A nanobody against the ComN-like regulator of Alicyclobacillus

The binder covered a patch of helices and an adjoining loop on the ComN-like post-transcriptional regulator from Alicyclobacillus, where hydrophobic side chains lay among polar and charged ones. All structures and binding effects described here were computed, and none was measured.

Target, possibly one domain of the protein: MDPFQLPSIAEHKAAILDLCRAKIEEFKLLGYDQVDFDEFWSYIESKVRFGIQLHELVELILSVRITDYMNYLTVNAYRQLDGGFGEPSRS

Starting nanobody: EVQLVESGGGLVQPGGSLRLSCVGSGRNFGLYIMGWYRQAPGQEPEFLARIFNPDDIAYADSVKGRFTISRDLAKSTVYLQMDYLKPEDTAVYYCNAESILTEREAWGQGTQVTVSS

A model of the two together, with the target as the first chain:
């Protein structure tokens, strides 16, 4: 544990990560196996209000529907029509 | 474009106070830990304070009790209230934003704070 780690985030980070992974696995079982974690997290960020509480973030992640996520990917792809500024892939 | 812009720096006498502001734009920072760092000439950068929400705050021992970080939950703005300033507090102060889960990070350009009589 880093000495400057925030206690509340440290307590919830693993659970939030596990929820994201579980949602991504759900999408894979539904036949959508190209879900990248960083893209999924960007979707979650796009739905967050300022001042979101961690329990609200959990509820948001649990409520994600595949159709809404796929629509986001389509719209986001059109916005990123600039070659050469892509972010590095994350495994 | 993601930007963090600091303001509120300046010249202040020892024992005085300053309030720094950092305004974020170009991205929703709701899932970012916001923080303040400083760097004096010839020194390594120094962590000062971090905040996610009012219950999630950390301070470096060197400034605990004198500096207070806060965040406007209705805006992408973070503040650093600096009280009882000393000449040793002279530095460029930087705002930082770090994603709670990813490795994404953003830095401001910095604001100069000079504590001198």
């Amino acid at each position: 544990m880093d000495p400057f780690q925030l206690p509340s985030i440290a307590e919830h980070k693993a659970a939030i990560l596990d929820l994201c992974r579980a949602k991504i696995e759900e999408f894979k079982l539904l036949g959508y196996d190209q879900v990248d974690f960083d893209e999924f997290w960007s979707y979650i960020e796009s739905k967050v209000r300022f001042g979101i509480q961690l329990h609200e973030l959990v509820e948001l992640i649990l409520s994600v529907r595949i159709t809404d996520y796929m629509n986001y990917l389509t719209v986001n792809a059109y916005r990123q029509l600039d070659g050469g500024f892509g972010e590095p892939s994350r495994s | 474009e993601v930007q963090l812009v600091e303001s509120g720096g300046g010249l202040v006498q020892p024992g005085g106070s300053l309030r720094l502001s950092c305004v974020g734009s170009g991205r929703n920072f709701g899932l970012y830990i916001m923080g303040w760092y400083r760097q004096a000439p010839g020194q390594e950068p120094e962590f000062l304070a971090r905040i996610f929400n009012p219950d999630d705050i950390a301070y470096a021992d060197s400034v605990k009790g004198r500096f207070t970080i806060s965040r406007d939950l209705a805006k992408s703005t973070v503040y650093l209230q600096m009280d009882y300033l000393k000449p040793e507090d002279t530095a460029v102060y930087y705002c930082n934003a770090e994603s709670i889960l990813t490795e994404r990070e953003a830095w401001g350009q910095g604001t100069q704070v000079t504590v001198s009589s």

Residues are numbered sequentially along each chain, not by an antibody scheme. Initially, the nanobody's CDR1 loop lay mainly against target W41, E45, V48 and F50, CDR2 near S8 and I9, and CDR3 across I9, K13, I16 and W41. Every change was made in the nanobody, on the best design so far, called the incumbent. Only changes that produced a new incumbent were carried forward.

1. The first change, F52→V, replaced a CDR2 ring that packed against target I9 and L54. It was predicted to impair binding severely. No reliable bound arrangement emerged, perhaps because the short valine could not span the same hydrophobic surface.

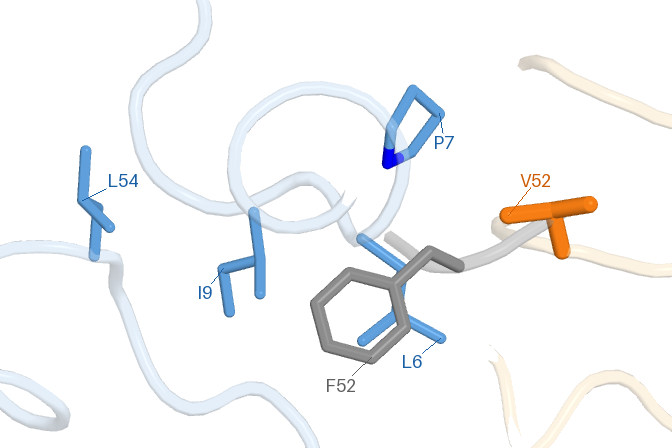
F52→V near target L6, P7, I9 and L54, with the old side chain gray, the new one orange and target residues blue. Dashes in these pictures mark polar contacts in a single prediction; the text counts only contacts that most of the models share.

2. In Y32→F + D56→S, the CDR1 tyrosine had grazed target E45, and the CDR2 aspartate had hydrogen-bonded to target S8. The pair was computed to be unfavorable, and the binder could not be placed with confidence. Losing either the hydroxyl or the carboxylate might have been responsible.

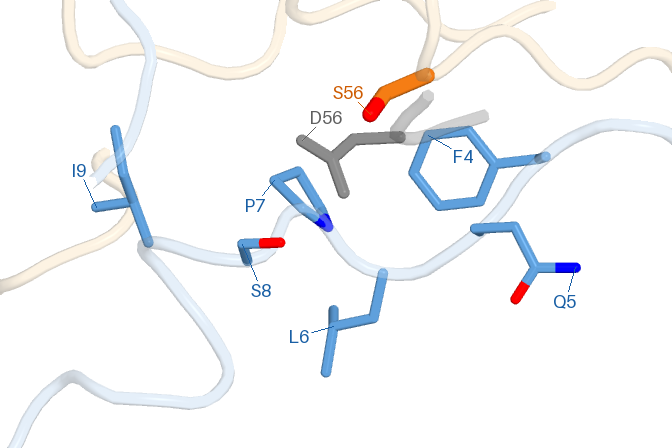
D56→S beside target residues F4 through I9.

3. I57→F enlarged a CDR2 residue that only brushed target L6. This was predicted to improve binding, and the design became the incumbent. The ring still hardly reached L6, but binder N53 gained a hydrogen bond to the backbone of target I52, while framework L73 lost its packing on target G51. The benefit may have come indirectly, through the set of the loop.

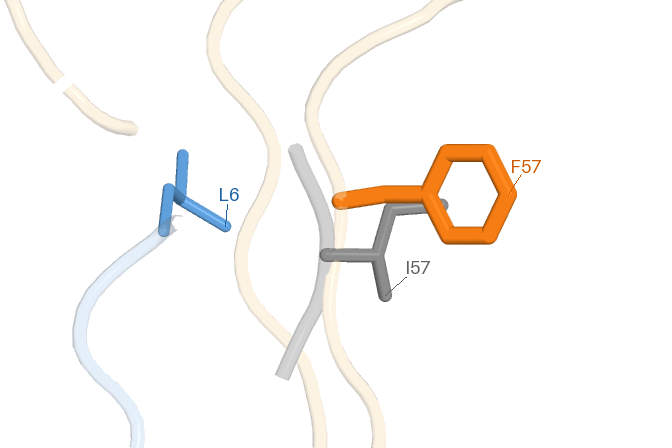
I57→F beside target L6.

4. I51→Y + L101→N + T102→V altered one CDR2 and two CDR3 residues. I51 had skimmed target L6, L101 had rested on target K13, I16, L17 and W41, and T102 also on W41. The combination was computed to be highly unfavorable and gave no dependable complex. A polar amide in leucine's hydrophobic site was a plausible cause, though this design could not separate the changes.

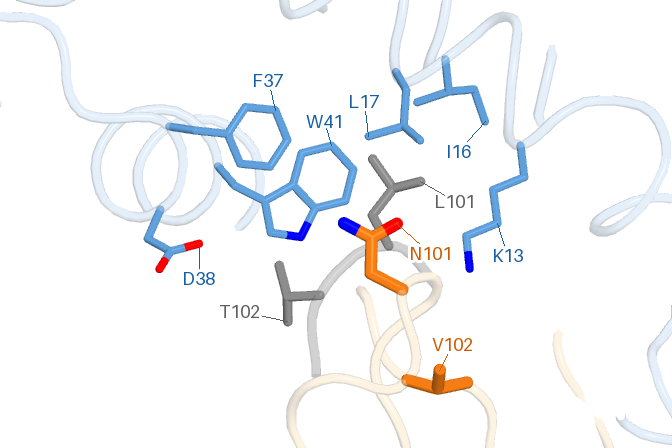
L101→N + T102→V, overlaid on the earlier pose, with target K13, I16, L17, F37, D38 and W41.

5. D56→L + T102→I put hydrophobic side chains in place of the hydrogen-bond partner of target S8 and a threonine lying on target W41. Binding was predicted to be greatly impaired, with the binder's position left uncertain. Leucine could not supply the hydrogen bond, and isoleucine may also have been too bulky.

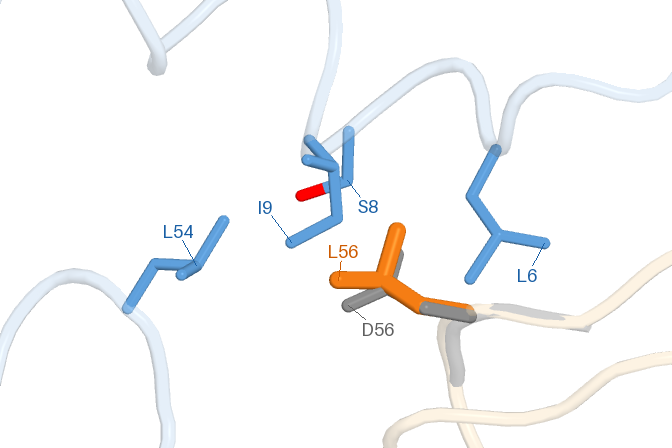
D56→L, overlaid on the earlier pose, near target L6, S8, I9 and L54.

6. Before N28→T + R104→A, the CDR1 asparagine hydrogen-bonded to the backbone of target E45 and V48. The CDR3 arginine hydrogen-bonded to target S42 and formed a salt bridge with E45. The double change was computed to be strongly unfavorable. T28 merely packed on E45, A104 made no lasting contact, and binder D56 lost its bond to target S8. Binder R27 picked up S42, but this apparently did not offset the lost polar contacts.

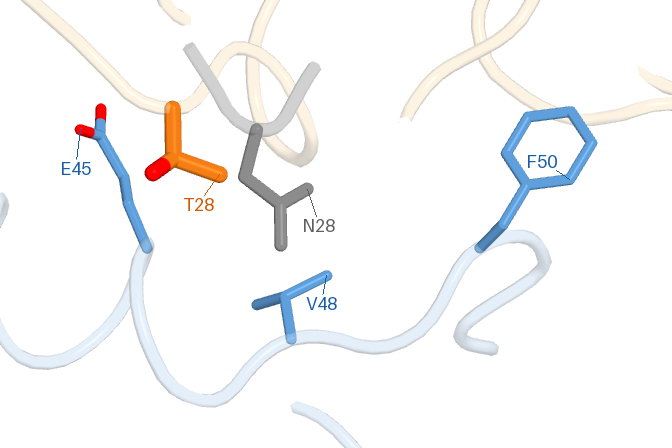
N28→T with target E45, V48 and F50.

7. N28→L changed the same backbone-binding asparagine alone. A large impairment of binding was predicted, and no credible pose was found. Leucine offered no side-chain hydrogen bonds, and its branched bulk may have fitted poorly so close to the target backbone.

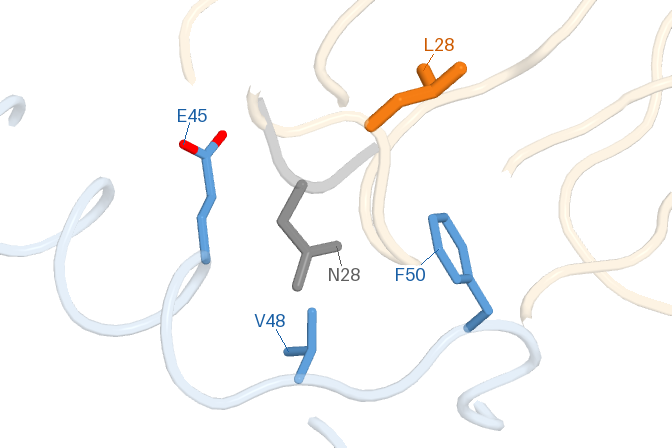
N28→L, overlaid on the earlier pose, near target E45, V48 and F50.

8. L101→N isolated the change to the leucine that lay on target K13, I16, L17 and W41. By itself it was computed to be very unfavorable, leaving the complex poorly defined. Asparagine is close to leucine in size, so the likely problem was burying a polar group against a largely nonpolar surface.

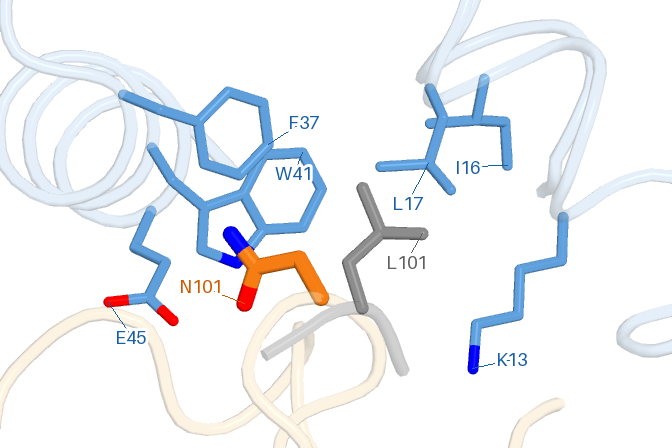
L101→N, overlaid on the earlier pose, among target K13, I16, L17, F37, W41 and E45.

9. F52→L exchanged the ring on target I9 and L54 for a branched aliphatic side chain. The change was predicted to impair binding sharply. Leucine kept I9 but no longer packed on L54, suggesting that this position needed breadth as well as hydrophobicity.

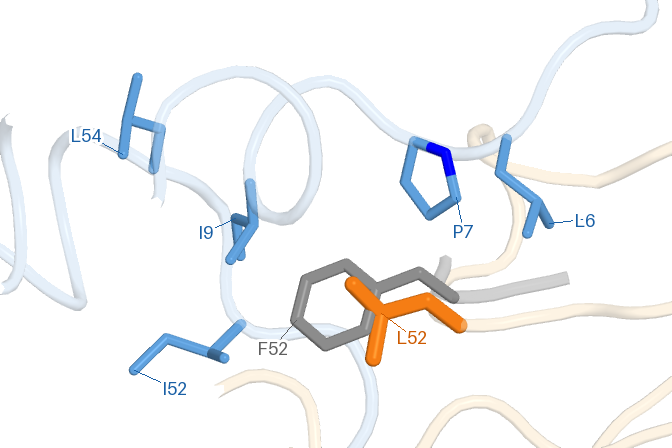
F52→L with target L6, P7, I9, I52 and L54.

10. G30→R added a long, charged side chain where CDR1 passed lightly over target V48, F50 and I52. The computed effect was strongly unfavorable, with no convincing placement of the binder. Arginine may have lacked room, or the loop may have relied on glycine's backbone freedom.

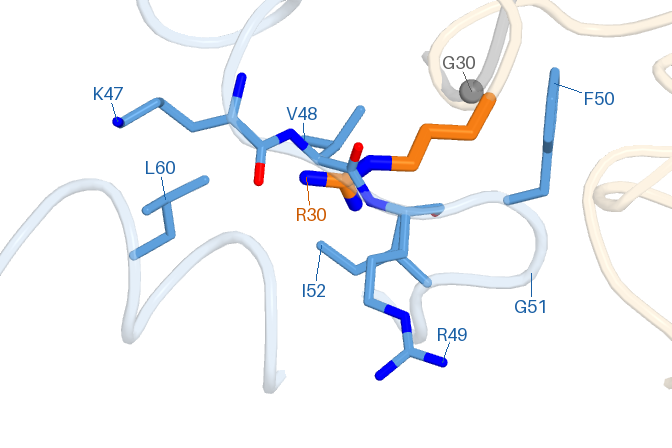
G30→R, overlaid on the earlier pose, beside target K47 through I52 and L60.

11. F52→L + T102→S shrank both the residue on target I9 and L54 and the one on target W41. Together they were predicted to impair binding greatly. The binder shifted, L52 packed only on I9, and S102 just brushed target F37, D38 and W41. New hydrogen bonds from binder S99 to target W41 and E45 apparently could not compensate. Since F52→L had fared badly alone, serine's share was unclear.

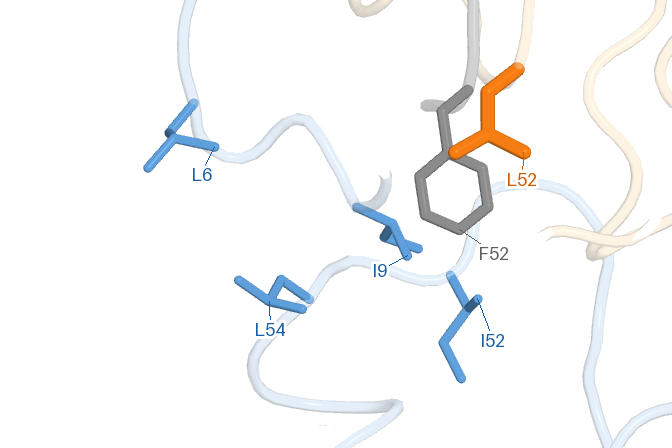
F52→L near target L6, I9, I52 and L54.

12. R27→D reversed the charge of a CDR1 residue that had no persistent contact with the target. It was computed to be highly unfavorable. The aspartate sat close to target E45, so repulsion between the two carboxylates was the likely cause.

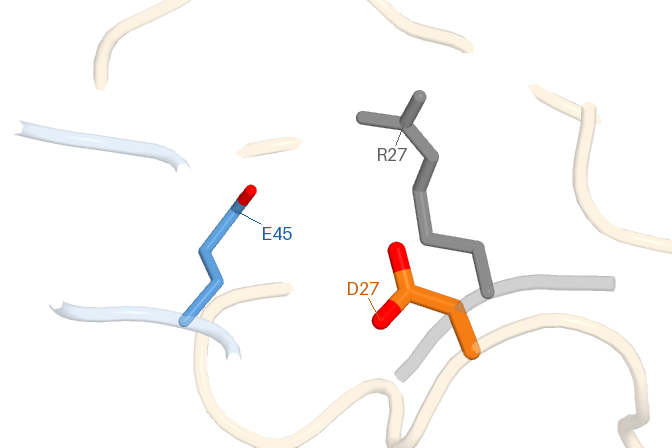
R27→D beside target E45.

13. Y32→R put a positive charge in place of the tyrosine that grazed target E45. Predicted binding was severely impaired. No trustworthy pose resulted, despite the prospect of a salt bridge. Tyrosine's faint contact did not explain this, and its ring may instead have supported the shape of CDR1.

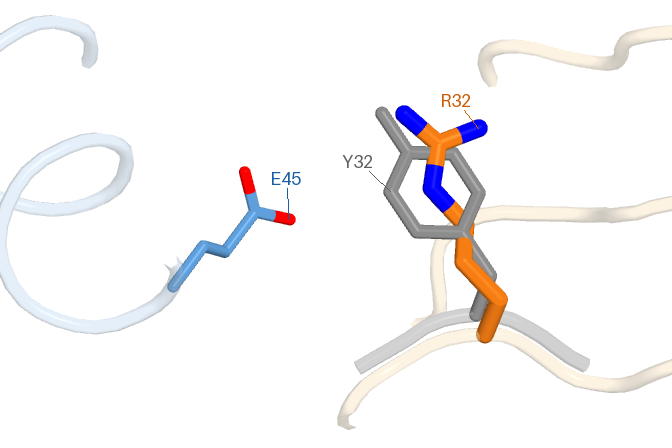
Y32→R beside target E45.

14. Y32→L + F57→V removed two aromatic rings, which had lightly touched target E45 and L6, respectively. The pair proved very unfavorable in the computation, and the binding mode was unresolved. Either ring might have helped organize its loop, but their effects could not be separated.

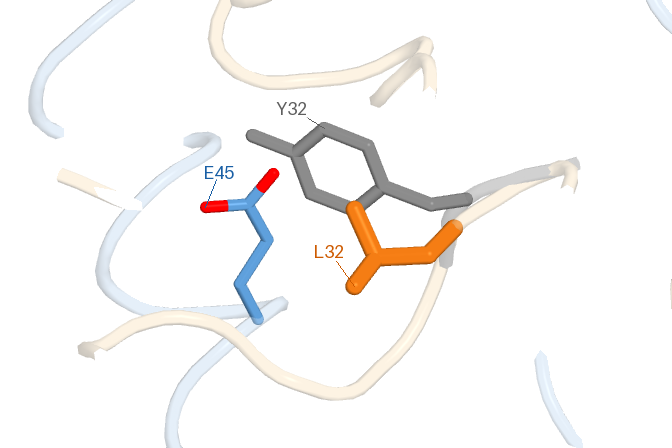
Y32→L, overlaid on the earlier pose, near target E45.

15. N28→P + I33→F changed two CDR1 residues: the asparagine bonded to the backbone of target E45 and V48, and an isoleucine packed on target L6 and I9. This design was predicted to improve binding and became the incumbent. P28 only skimmed target E45, S46 and V48, F33 packed on target I9 and A10, and binder F52 gained contact with target I52. The asparagine's hydrogen bonds were thus dispensable here. Proline may have stiffened the loop, or phenylalanine filled space better, but neither was tested alone.

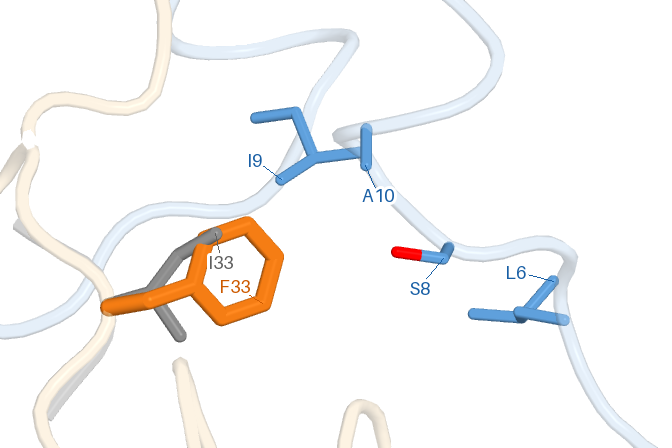
I33→F with target L6, S8, I9 and A10.

16. F33→Y + E103→W added a hydroxyl to the ring on target I9 and A10 and enlarged a CDR3 residue with no stable target contact. The result was computed to be unfavorable. Y33 kept its packing and gained a hydrogen bond to target S8, while W103 found no steady partner. The contacts did not explain the decline, which might have reflected the cost of burying the hydroxyl or of altering CDR3.

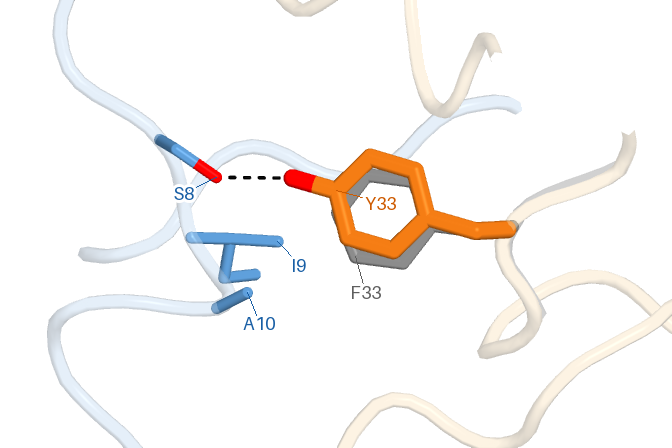
F33→Y with target S8, I9 and A10.

17. F29→L + F57→W + A58→K involved one CDR1 and two CDR2 residues, none then in steady contact with the target. Binding was predicted to improve, making this the new incumbent. The replacements made no steady contacts either, so the gain was presumably indirect and could not be assigned to any one of them.

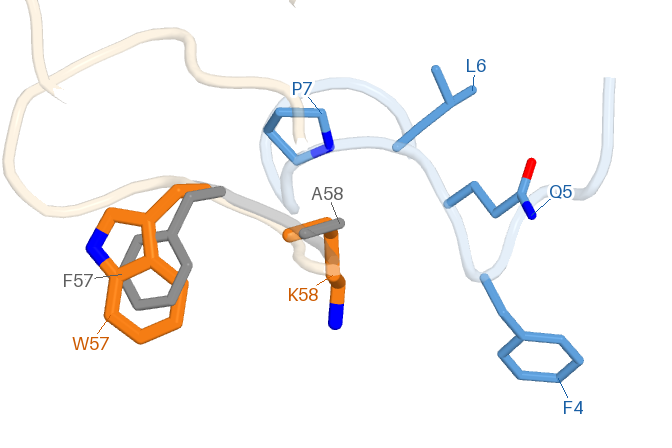
F57→W + A58→K near target F4, Q5, L6 and P7.

18. F52→M substituted a flexible chain for the ring, which now packed on target I9 and I52. The change was computed to be strongly unfavorable. Methionine scarcely reached I9, and binder P28 lost packing on target E45. Like valine and leucine, it probably could not reproduce the broad, rigid face of phenylalanine.

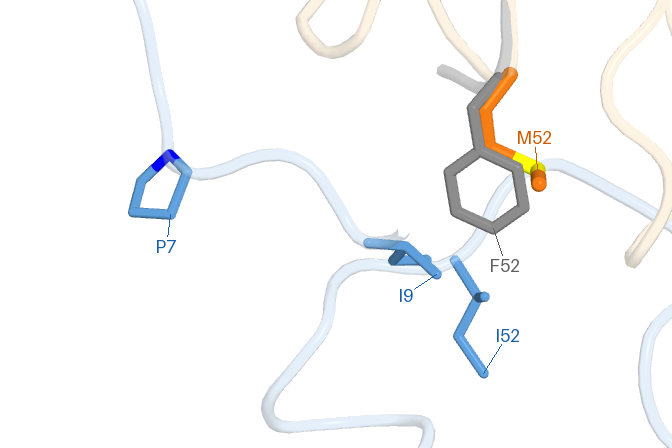
F52→M with target P7, I9 and I52.

Design 17 was the best overall. It differed from the start by N28→P + F29→L + I33→F + I57→W + A58→K, had a confidently modelled interface, and was predicted to bind far better.

Its sequence: EVQLVESGGGLVQPGGSLRLSCVGSGRPLGLYFMGWYRQAPGQEPEFLARIFNPDDWKYADSVKGRFTISRDLAKSTVYLQMDYLKPEDTAVYYCNAESILTEREAWGQGTQVTVSS

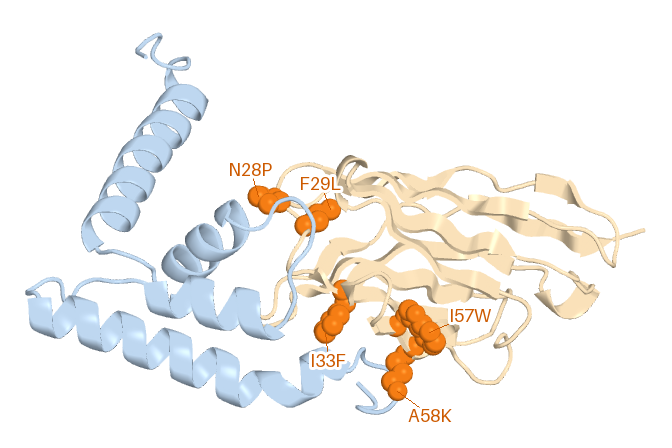
The final complex, with the target pale blue, the binder pale orange and side chains that differ from the start as orange spheres.

The predictions favored hydrophobic coverage of two target regions. Around target I9, the binder did best with phenylalanine at 52, accompanied by F33 and I100. Around target W41, it used L31, I100, T102 and L101, the last also reaching target K13, I16, L17 and F37. Framework L73 and A74 covered target F50.

Polar contacts completed the modelled interface. Binder D56 hydrogen-bonded to target S8 and the I9 backbone, and binder N53 to the backbone of target I52. In the best design R27 engaged target S42 and E45, as R104 had at the start, which suggested keeping a positive charge there. The predictions also favored retaining G30 and Y32, an aromatic residue at binder position 57, and P28 together with F33. They argued against a nonaromatic side chain at binder position 52, a polar one at 101, leucine at 28, arginine at 30 or 32, and an acid at 27, close to target E45.